The target is a MobA-like NTP transferase domain-containing protein from Bacillaceae, and the sequence used here may be a single domain of it.

Target sequence: MTGAGLILAGGQSKRYGKQKLFENYHNQPLVNQSIQAFKQANLPYFIVTNDELANDFEGKGPIIVEQTAHLGPLSALCTGLEQIQSLGYSYGHVLAGDLPFIEASFILAMKRYAESFPEPTILLPVQNEREQPLHAIYRLACLPTIQALLPEQTSMRALYKARHTKRLSFPNDVRFFKNINRPTDWRD

Its partner is a helical minibinder of 65 residues.

Starting binder sequence: SDEERLQIILNLVVGQALVYMKEEGATIEEAVEKVRKGPLARYKLTDEQIEKVVKELRKIKEAEQ

The site on the target combines a helix bearing Ser105, Ala109, Arg112 and Tyr113 with a strand and loop running from Leu168 to Phe176, and Gln40 lies at one edge. The binder's helix 1 lies across this surface, while helix 3 reaches target Asp173 and helix 4 meets target Arg112.

All structures and binding effects here are computed rather than measured, so they may be mistaken. Each trial makes substitutions in the binder and compares the result with the reference, the best design up to that point.

## Trial 1: Lys22Ser

What happens to binding when the binder carries Lys22Ser?

Prediction: Binding probably improves a great deal, and this variant becomes the reference.

On helix 1, Lys22 only grazes target Asn42, and serine makes similarly faint contact with target Gln40. Binder Glu4 also loses its salt bridge to target Lys166. These contacts do not explain the gain, though shedding a long, positively charged side chain may help.

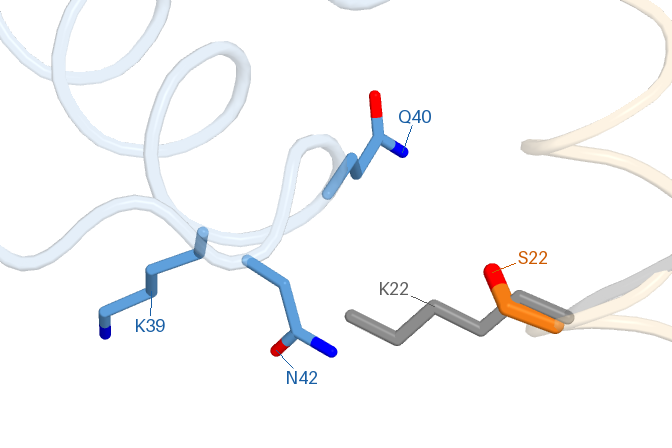
Lys22Ser, with the old side chain in gray, the new one in orange, and target Lys39, Gln40 and Asn42 in blue. The close-ups each come from a single predicted structure, whose polar contacts are dashed; only those that persist from model to model count as bonds in the text.

## Trial 2: Leu18Phe

Is Leu18Phe an upgrade?

Prediction: No, a downgrade.

Leu18 on helix 1 brushes target Leu108 and Arg112, whereas phenylalanine rests against Leu108. Binder Glu4 and Glu56 gain salt bridges, but binder Gln16 and Ile60 lose their packing against target Ser105 and Arg112, respectively. The larger ring may unsettle the surrounding fit.

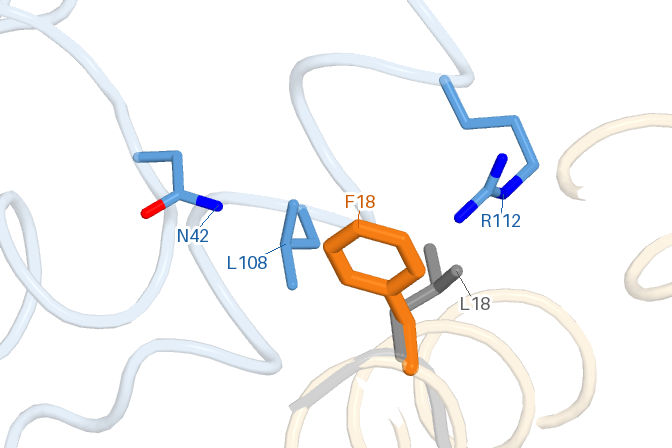
Leu18Phe beside target Asn42, Leu108 and Arg112.

## Trial 3: Ile8Ala/Lys55Glu

Does Ile8Ala/Lys55Glu give tighter, looser or the same binding?

Prediction: Tighter. Both substitutions join Ser22 in the new reference.

Ile8 on helix 1 contacts target Tyr113, Leu168, Ser169 and Phe170. Alanine keeps just the Phe170 contact and a backbone hydrogen bond to Tyr113, but binder Glu4 and Arg5 now engage target Ser169, and binder Gln7 meets Tyr113. A smaller side chain may let the helix sit closer. Position 55 on helix 4 has no lasting target contact in either form, although its contribution cannot be separated out.

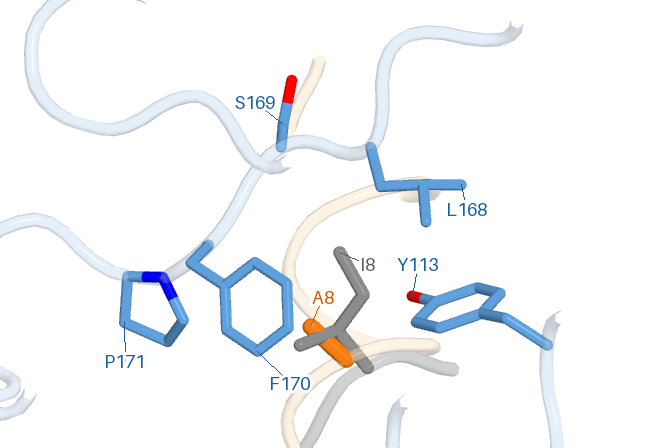
Ile8Ala with target Tyr113 and Leu168 through Pro171.

## Trial 4: Gln7Lys/Ala8Glu

Does Gln7Lys/Ala8Glu reduce the binder's affinity for the target?

Prediction: Yes, affinity seems to fall sharply.

In the reference, both binder residues touch target Tyr113, and Ala8 also meets target Phe170. The variant cannot be placed reliably on the target. Burying glutamate's charge among aromatic rings is a plausible cause, but the lysine may share the blame.

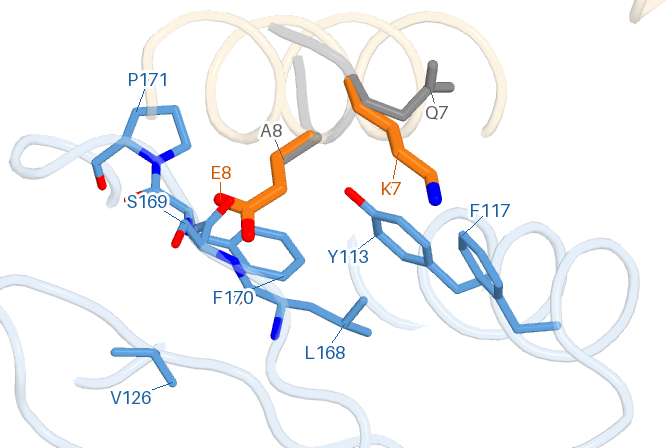
Gln7Lys/Ala8Glu laid onto the reference pose, near target Tyr113, Leu168 and Phe170.

## Trial 5: Asn11Phe

How does binding respond to Asn11Phe?

Prediction: It probably stays level, so the reference keeps asparagine.

Asn11 on helix 1 lies against target Ala109 and Arg112. Phenylalanine retains both and adds target Tyr113. There seems to be room for a ring, but the extra contact brings no clear benefit.

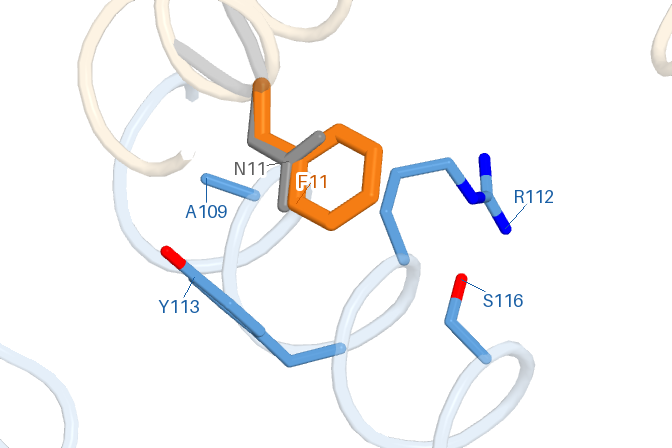
Asn11Phe alongside target Ala109, Arg112 and Tyr113.

## Trial 6: Gly15Leu/Tyr43Val

Is Gly15Leu/Tyr43Val an upgrade?

Prediction: No, a severe downgrade.

Gly15 on helix 1 skims target Ser105 and Leu108. Tyr43 on helix 3 leans on target Pro171 and hydrogen bonds to target Asp173. No dependable binding arrangement emerges for the variant. Leucine may crowd the target helix, while valine lacks tyrosine's reach and hydroxyl group, so either could be responsible.

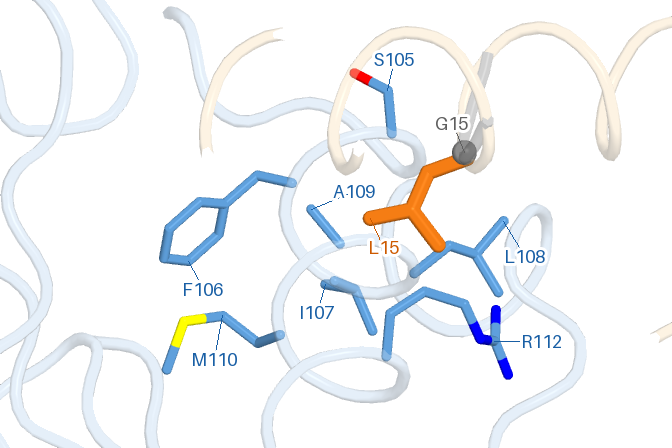
Gly15Leu laid onto the reference pose, facing target Ser105, Leu108 and Ala109.

## Trial 7: Glu23Gln

What is the verdict on Glu23Gln: tighter, looser or the same?

Prediction: About the same, and the reference stands.

Glu23 on helix 1 packs against target Gln40 and hydrogen bonds to it. Neutral glutamine only brushes target Gln40 and Asn42, while binder Val19 picks up target Ala104. Either the hydrogen bond is worth little or the new contact offsets its loss.

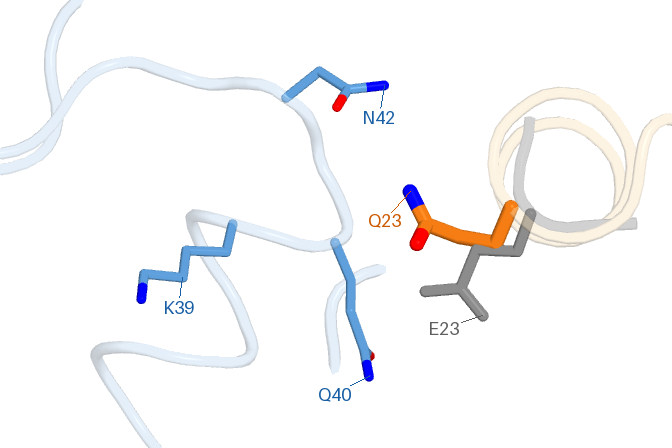
Glu23Gln near target Lys39, Gln40 and Asn42.

## Trial 8: Arg5Val/Ala8Leu

Does Arg5Val/Ala8Leu lower affinity?

Prediction: Yes, it seems to drop steeply.

Arg5 on helix 1 stretches along target Ser169, Phe170 and Pro171, but valine reaches only Ser169. Leu8 regains the broad contacts that Ile8 made, while binder Glu4 loses its hydrogen bond to Ser169 and binder Gln7 leaves target Tyr113. This fits the idea that bulk at position 8 props the helix away, though losing arginine may matter too.

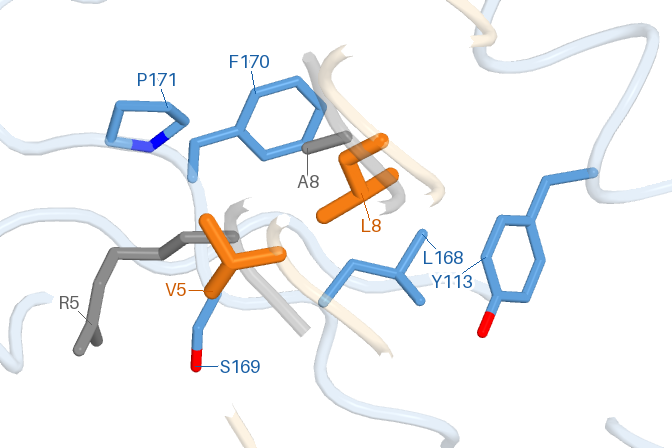
Arg5Val/Ala8Leu with target Tyr113 and Leu168 through Pro171.

## Trial 9: Glu4Ile/Leu12Arg

What happens to binding with Glu4Ile/Leu12Arg?

Prediction: It probably deteriorates badly.

On helix 1, Glu4 hydrogen bonds to target Ser169, and Leu12 nestles among target Phe106, Ala109, Phe170 and Phe176. The variant's position on the target is uncertain. Charged arginine is probably a poor match for that hydrophobic pocket, although isoleucine also removes a hydrogen-bonding side chain.

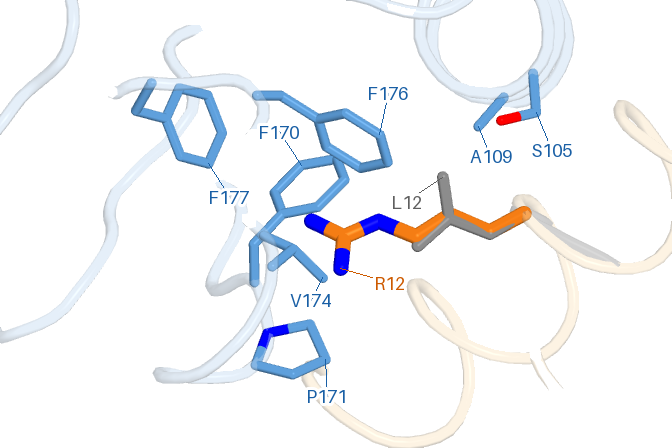
Leu12Arg laid onto the reference pose, among target Ala109, Phe170 and Phe176.

## Trial 10: Gly15Met

Is Gly15Met an upgrade?

Prediction: No, a large downgrade.

Where glycine lightly touches target Ser105 and Leu108, methionine contacts target Ala109, Met110, Tyr113 and Phe170 from a shifted pose. Binder Glu4 and Arg5 lose their hold on target Ser169. Since this substitution comes alone, it suggests that the original arrangement has no room for a large side chain at position 15.

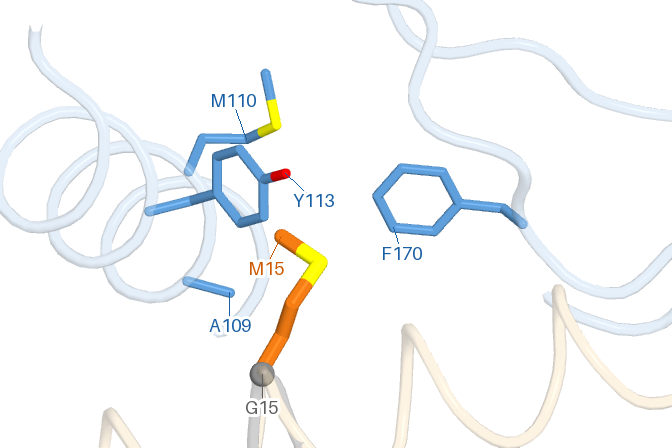
Gly15Met with the old binder laid onto the new pose, beside target Ala109, Met110, Tyr113 and Phe170.

## Trial 11: Ser22Ala

Is binding tighter, looser or the same with Ser22Ala?

Prediction: Much the same, so serine stays.

In the current reference, Ser22 hydrogen bonds to target Asn42. Alanine makes no persistent contact, and binder Glu23 stops packing against target Gln40. The hydroxyl appears dispensable, which suggests that the gain in trial 1 comes mostly from removing lysine.

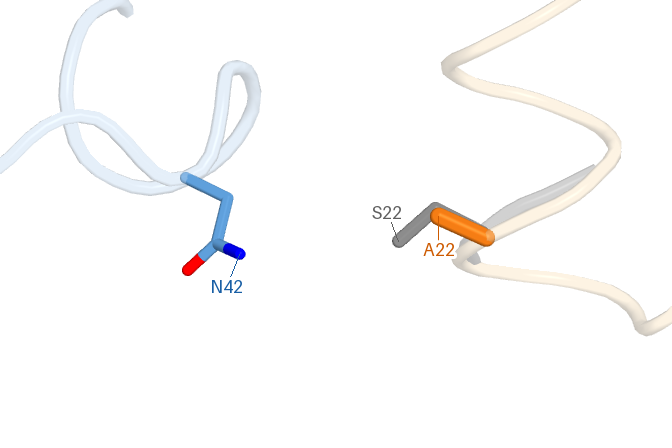
Ser22Ala next to target Asn42.

## Trial 12: Asn11Ile

Does Asn11Ile reduce affinity for the target?

Prediction: Yes, affinity seems to decrease.

Like phenylalanine, isoleucine keeps target Ala109 and Arg112 and adds Tyr113. This time, however, binder Gln7 loses Tyr113 and binder Leu12 loses target Phe106. Because the larger ring is tolerated, the trouble may be isoleucine's branching close to the backbone.

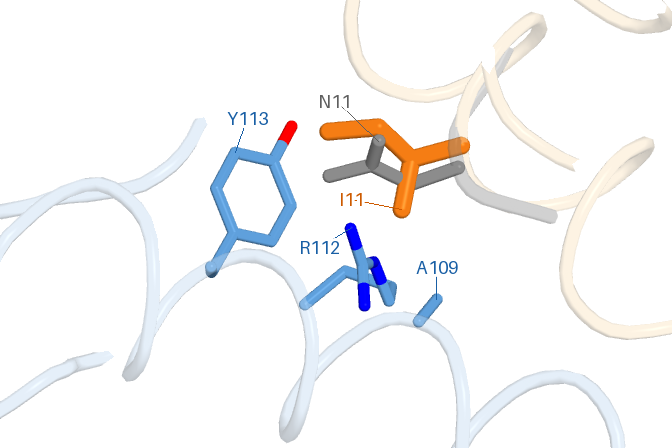
Asn11Ile with target Ala109, Arg112 and Tyr113.

## Trial 13: Glu4Ser

What does Glu4Ser do to binding?

Prediction: Binding probably stays level, and the reference is unchanged.

Near the start of helix 1, glutamate's hydrogen bond to target Ser169 gives way to one between serine and that residue's backbone. A negative charge seems unnecessary here.

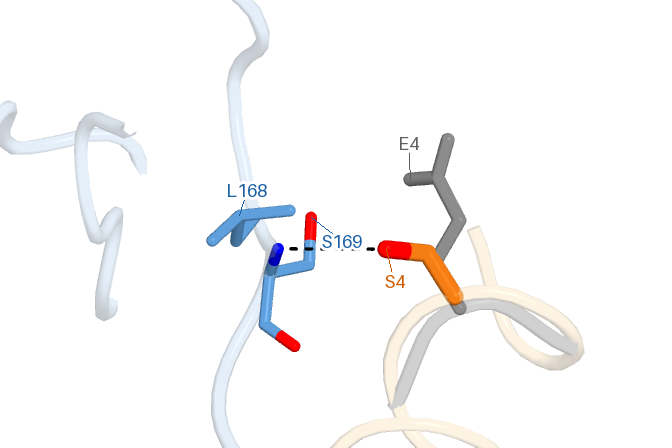
Glu4Ser beside target Leu168 and Ser169.

## Trial 14: Glu4Asn

Is Glu4Asn an upgrade?

Prediction: No, more of a sidegrade.

Asparagine gives up the hydrogen bond to target Ser169, leaving only glancing contact with it and target Tyr113. The bond apparently adds little, perhaps because water can satisfy the same polar groups.

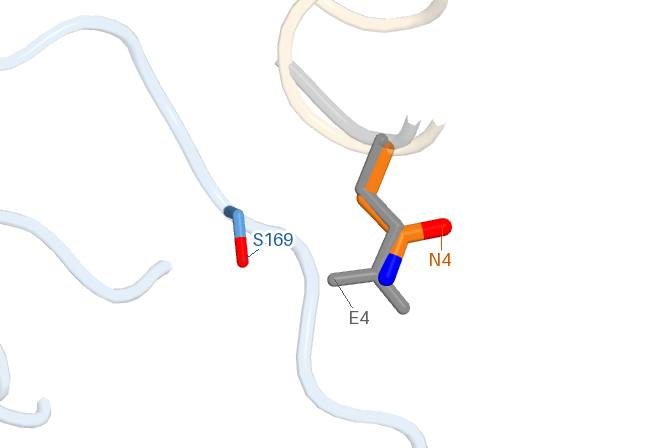
Glu4Asn near target Ser169.

## Trial 15: Glu4Asp

Tighter, looser or the same: where does Glu4Asp land?

Prediction: Roughly the same, so Glu4 remains.

Aspartate keeps the charge on a shorter side chain, but it too misses the hydrogen bond and merely grazes target Tyr113 and Ser169. Among these polar residues, neither length nor charge seems to matter much.

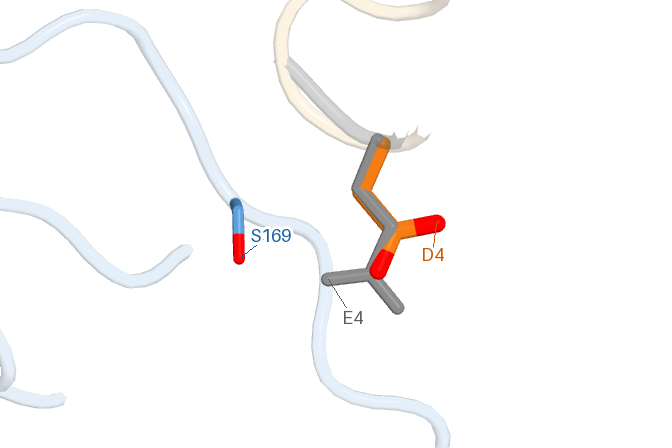
Glu4Asp with target Ser169.

## Trial 16: Leu18Phe

Does Leu18Phe reduce affinity now that the reference carries Ala8 and Glu55?

Prediction: Yes, affinity seems to decline here too.

Phenylalanine again firms up leucine's faint contact with target Leu108, and binder Asn11 gains a hydrogen bond to target Arg112. Yet binder Ile60 once more loses its packing against Arg112. That repeated loss suggests the ring interferes with the approach of helix 4.

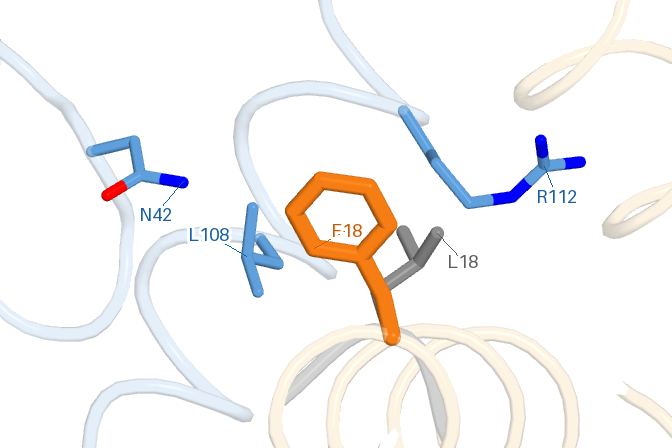
Leu18Phe among target Asn42, Leu108 and Arg112.

## Trial 17: Tyr43Ile/Ile60Gln

What happens when the binder carries Tyr43Ile/Ile60Gln?

Prediction: Binding probably deteriorates greatly.

Isoleucine at position 43 loses tyrosine's contacts with target Pro171 and Asp173, including the hydrogen bond. On helix 4, Ile60 rests against target Arg112, whereas glutamine scarcely reaches it or target Glu115. Both supports for helix 1 appear weakened, and the cost cannot be divided between them.

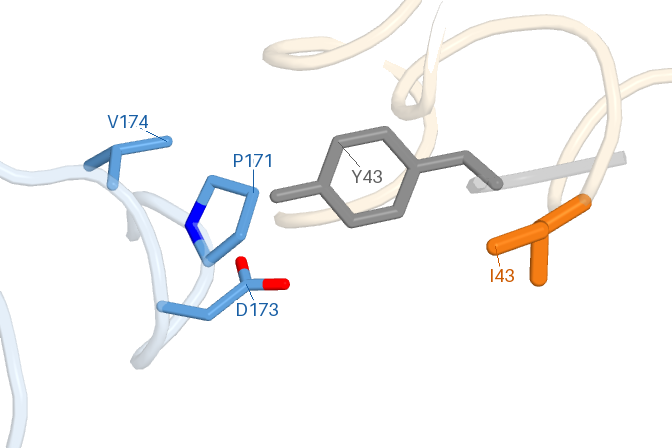
Tyr43Ile opposite target Pro171, Asp173 and Val174.

## Trial 18: Ala8Gly/Leu12Ala

Is Ala8Gly/Leu12Ala an upgrade?

Prediction: No, a major downgrade.

Both positions leave the patch around target Phe170 as the binder adopts a different pose. Gly8 brushes target Pro144, Thr145 and Ala148, and Ala12 sits against target Ala148 and Leu149. Alanine probably underfills the pocket that Leu12 occupies, and flexible glycine may destabilize the helix.

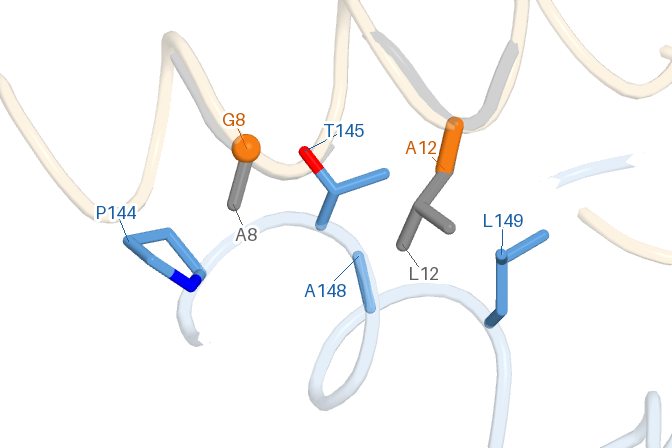
Ala8Gly/Leu12Ala with the old binder laid onto the new pose, near target Pro144, Thr145, Ala148 and Leu149.

## What this target wants

The best design is the one from trial 3, carrying Ile8Ala/Lys22Ser/Lys55Glu. It is predicted to bind far better than the start, and its interface is modelled with confidence.

Final binder sequence: SDEERLQAILNLVVGQALVYMSEEGATIEEAVEKVRKGPLARYKLTDEQIEKVVEELRKIKEAEQ

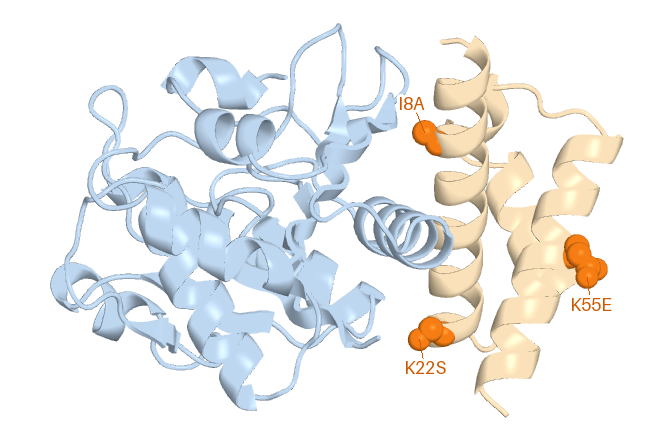
The final complex, with the target in pale blue, the binder in pale orange and the side chains that differ from the start as orange spheres.

The predictions favor a binder whose helix 1 sits close to the target, with alanine at position 8, glycine at 15 and Leu12 filling the hydrophobic pocket by target Phe170 and Phe176. Around that core, they favor keeping binder Arg5 along target Ser169 to Pro171, binder Tyr43 against target Pro171 and Asp173, and binder Ile60 against target Arg112. Apart from Gly15, the evidence for these positions comes from paired substitutions, so their individual roles are inferred.

At the edges, a small residue such as serine or alanine is strongly preferred to lysine at binder position 22. Position 4 accepts several polar side chains, position 23 accepts glutamine, and position 11 takes asparagine or phenylalanine.

The predictions argue against bulk at binder position 15, phenylalanine at 18 and isoleucine at 11, and probably against bulk or charge at 8 and a charged or undersized residue at 12. On this surface, a side chain that adds contacts of its own can still lower predicted binding when other binder residues lose theirs.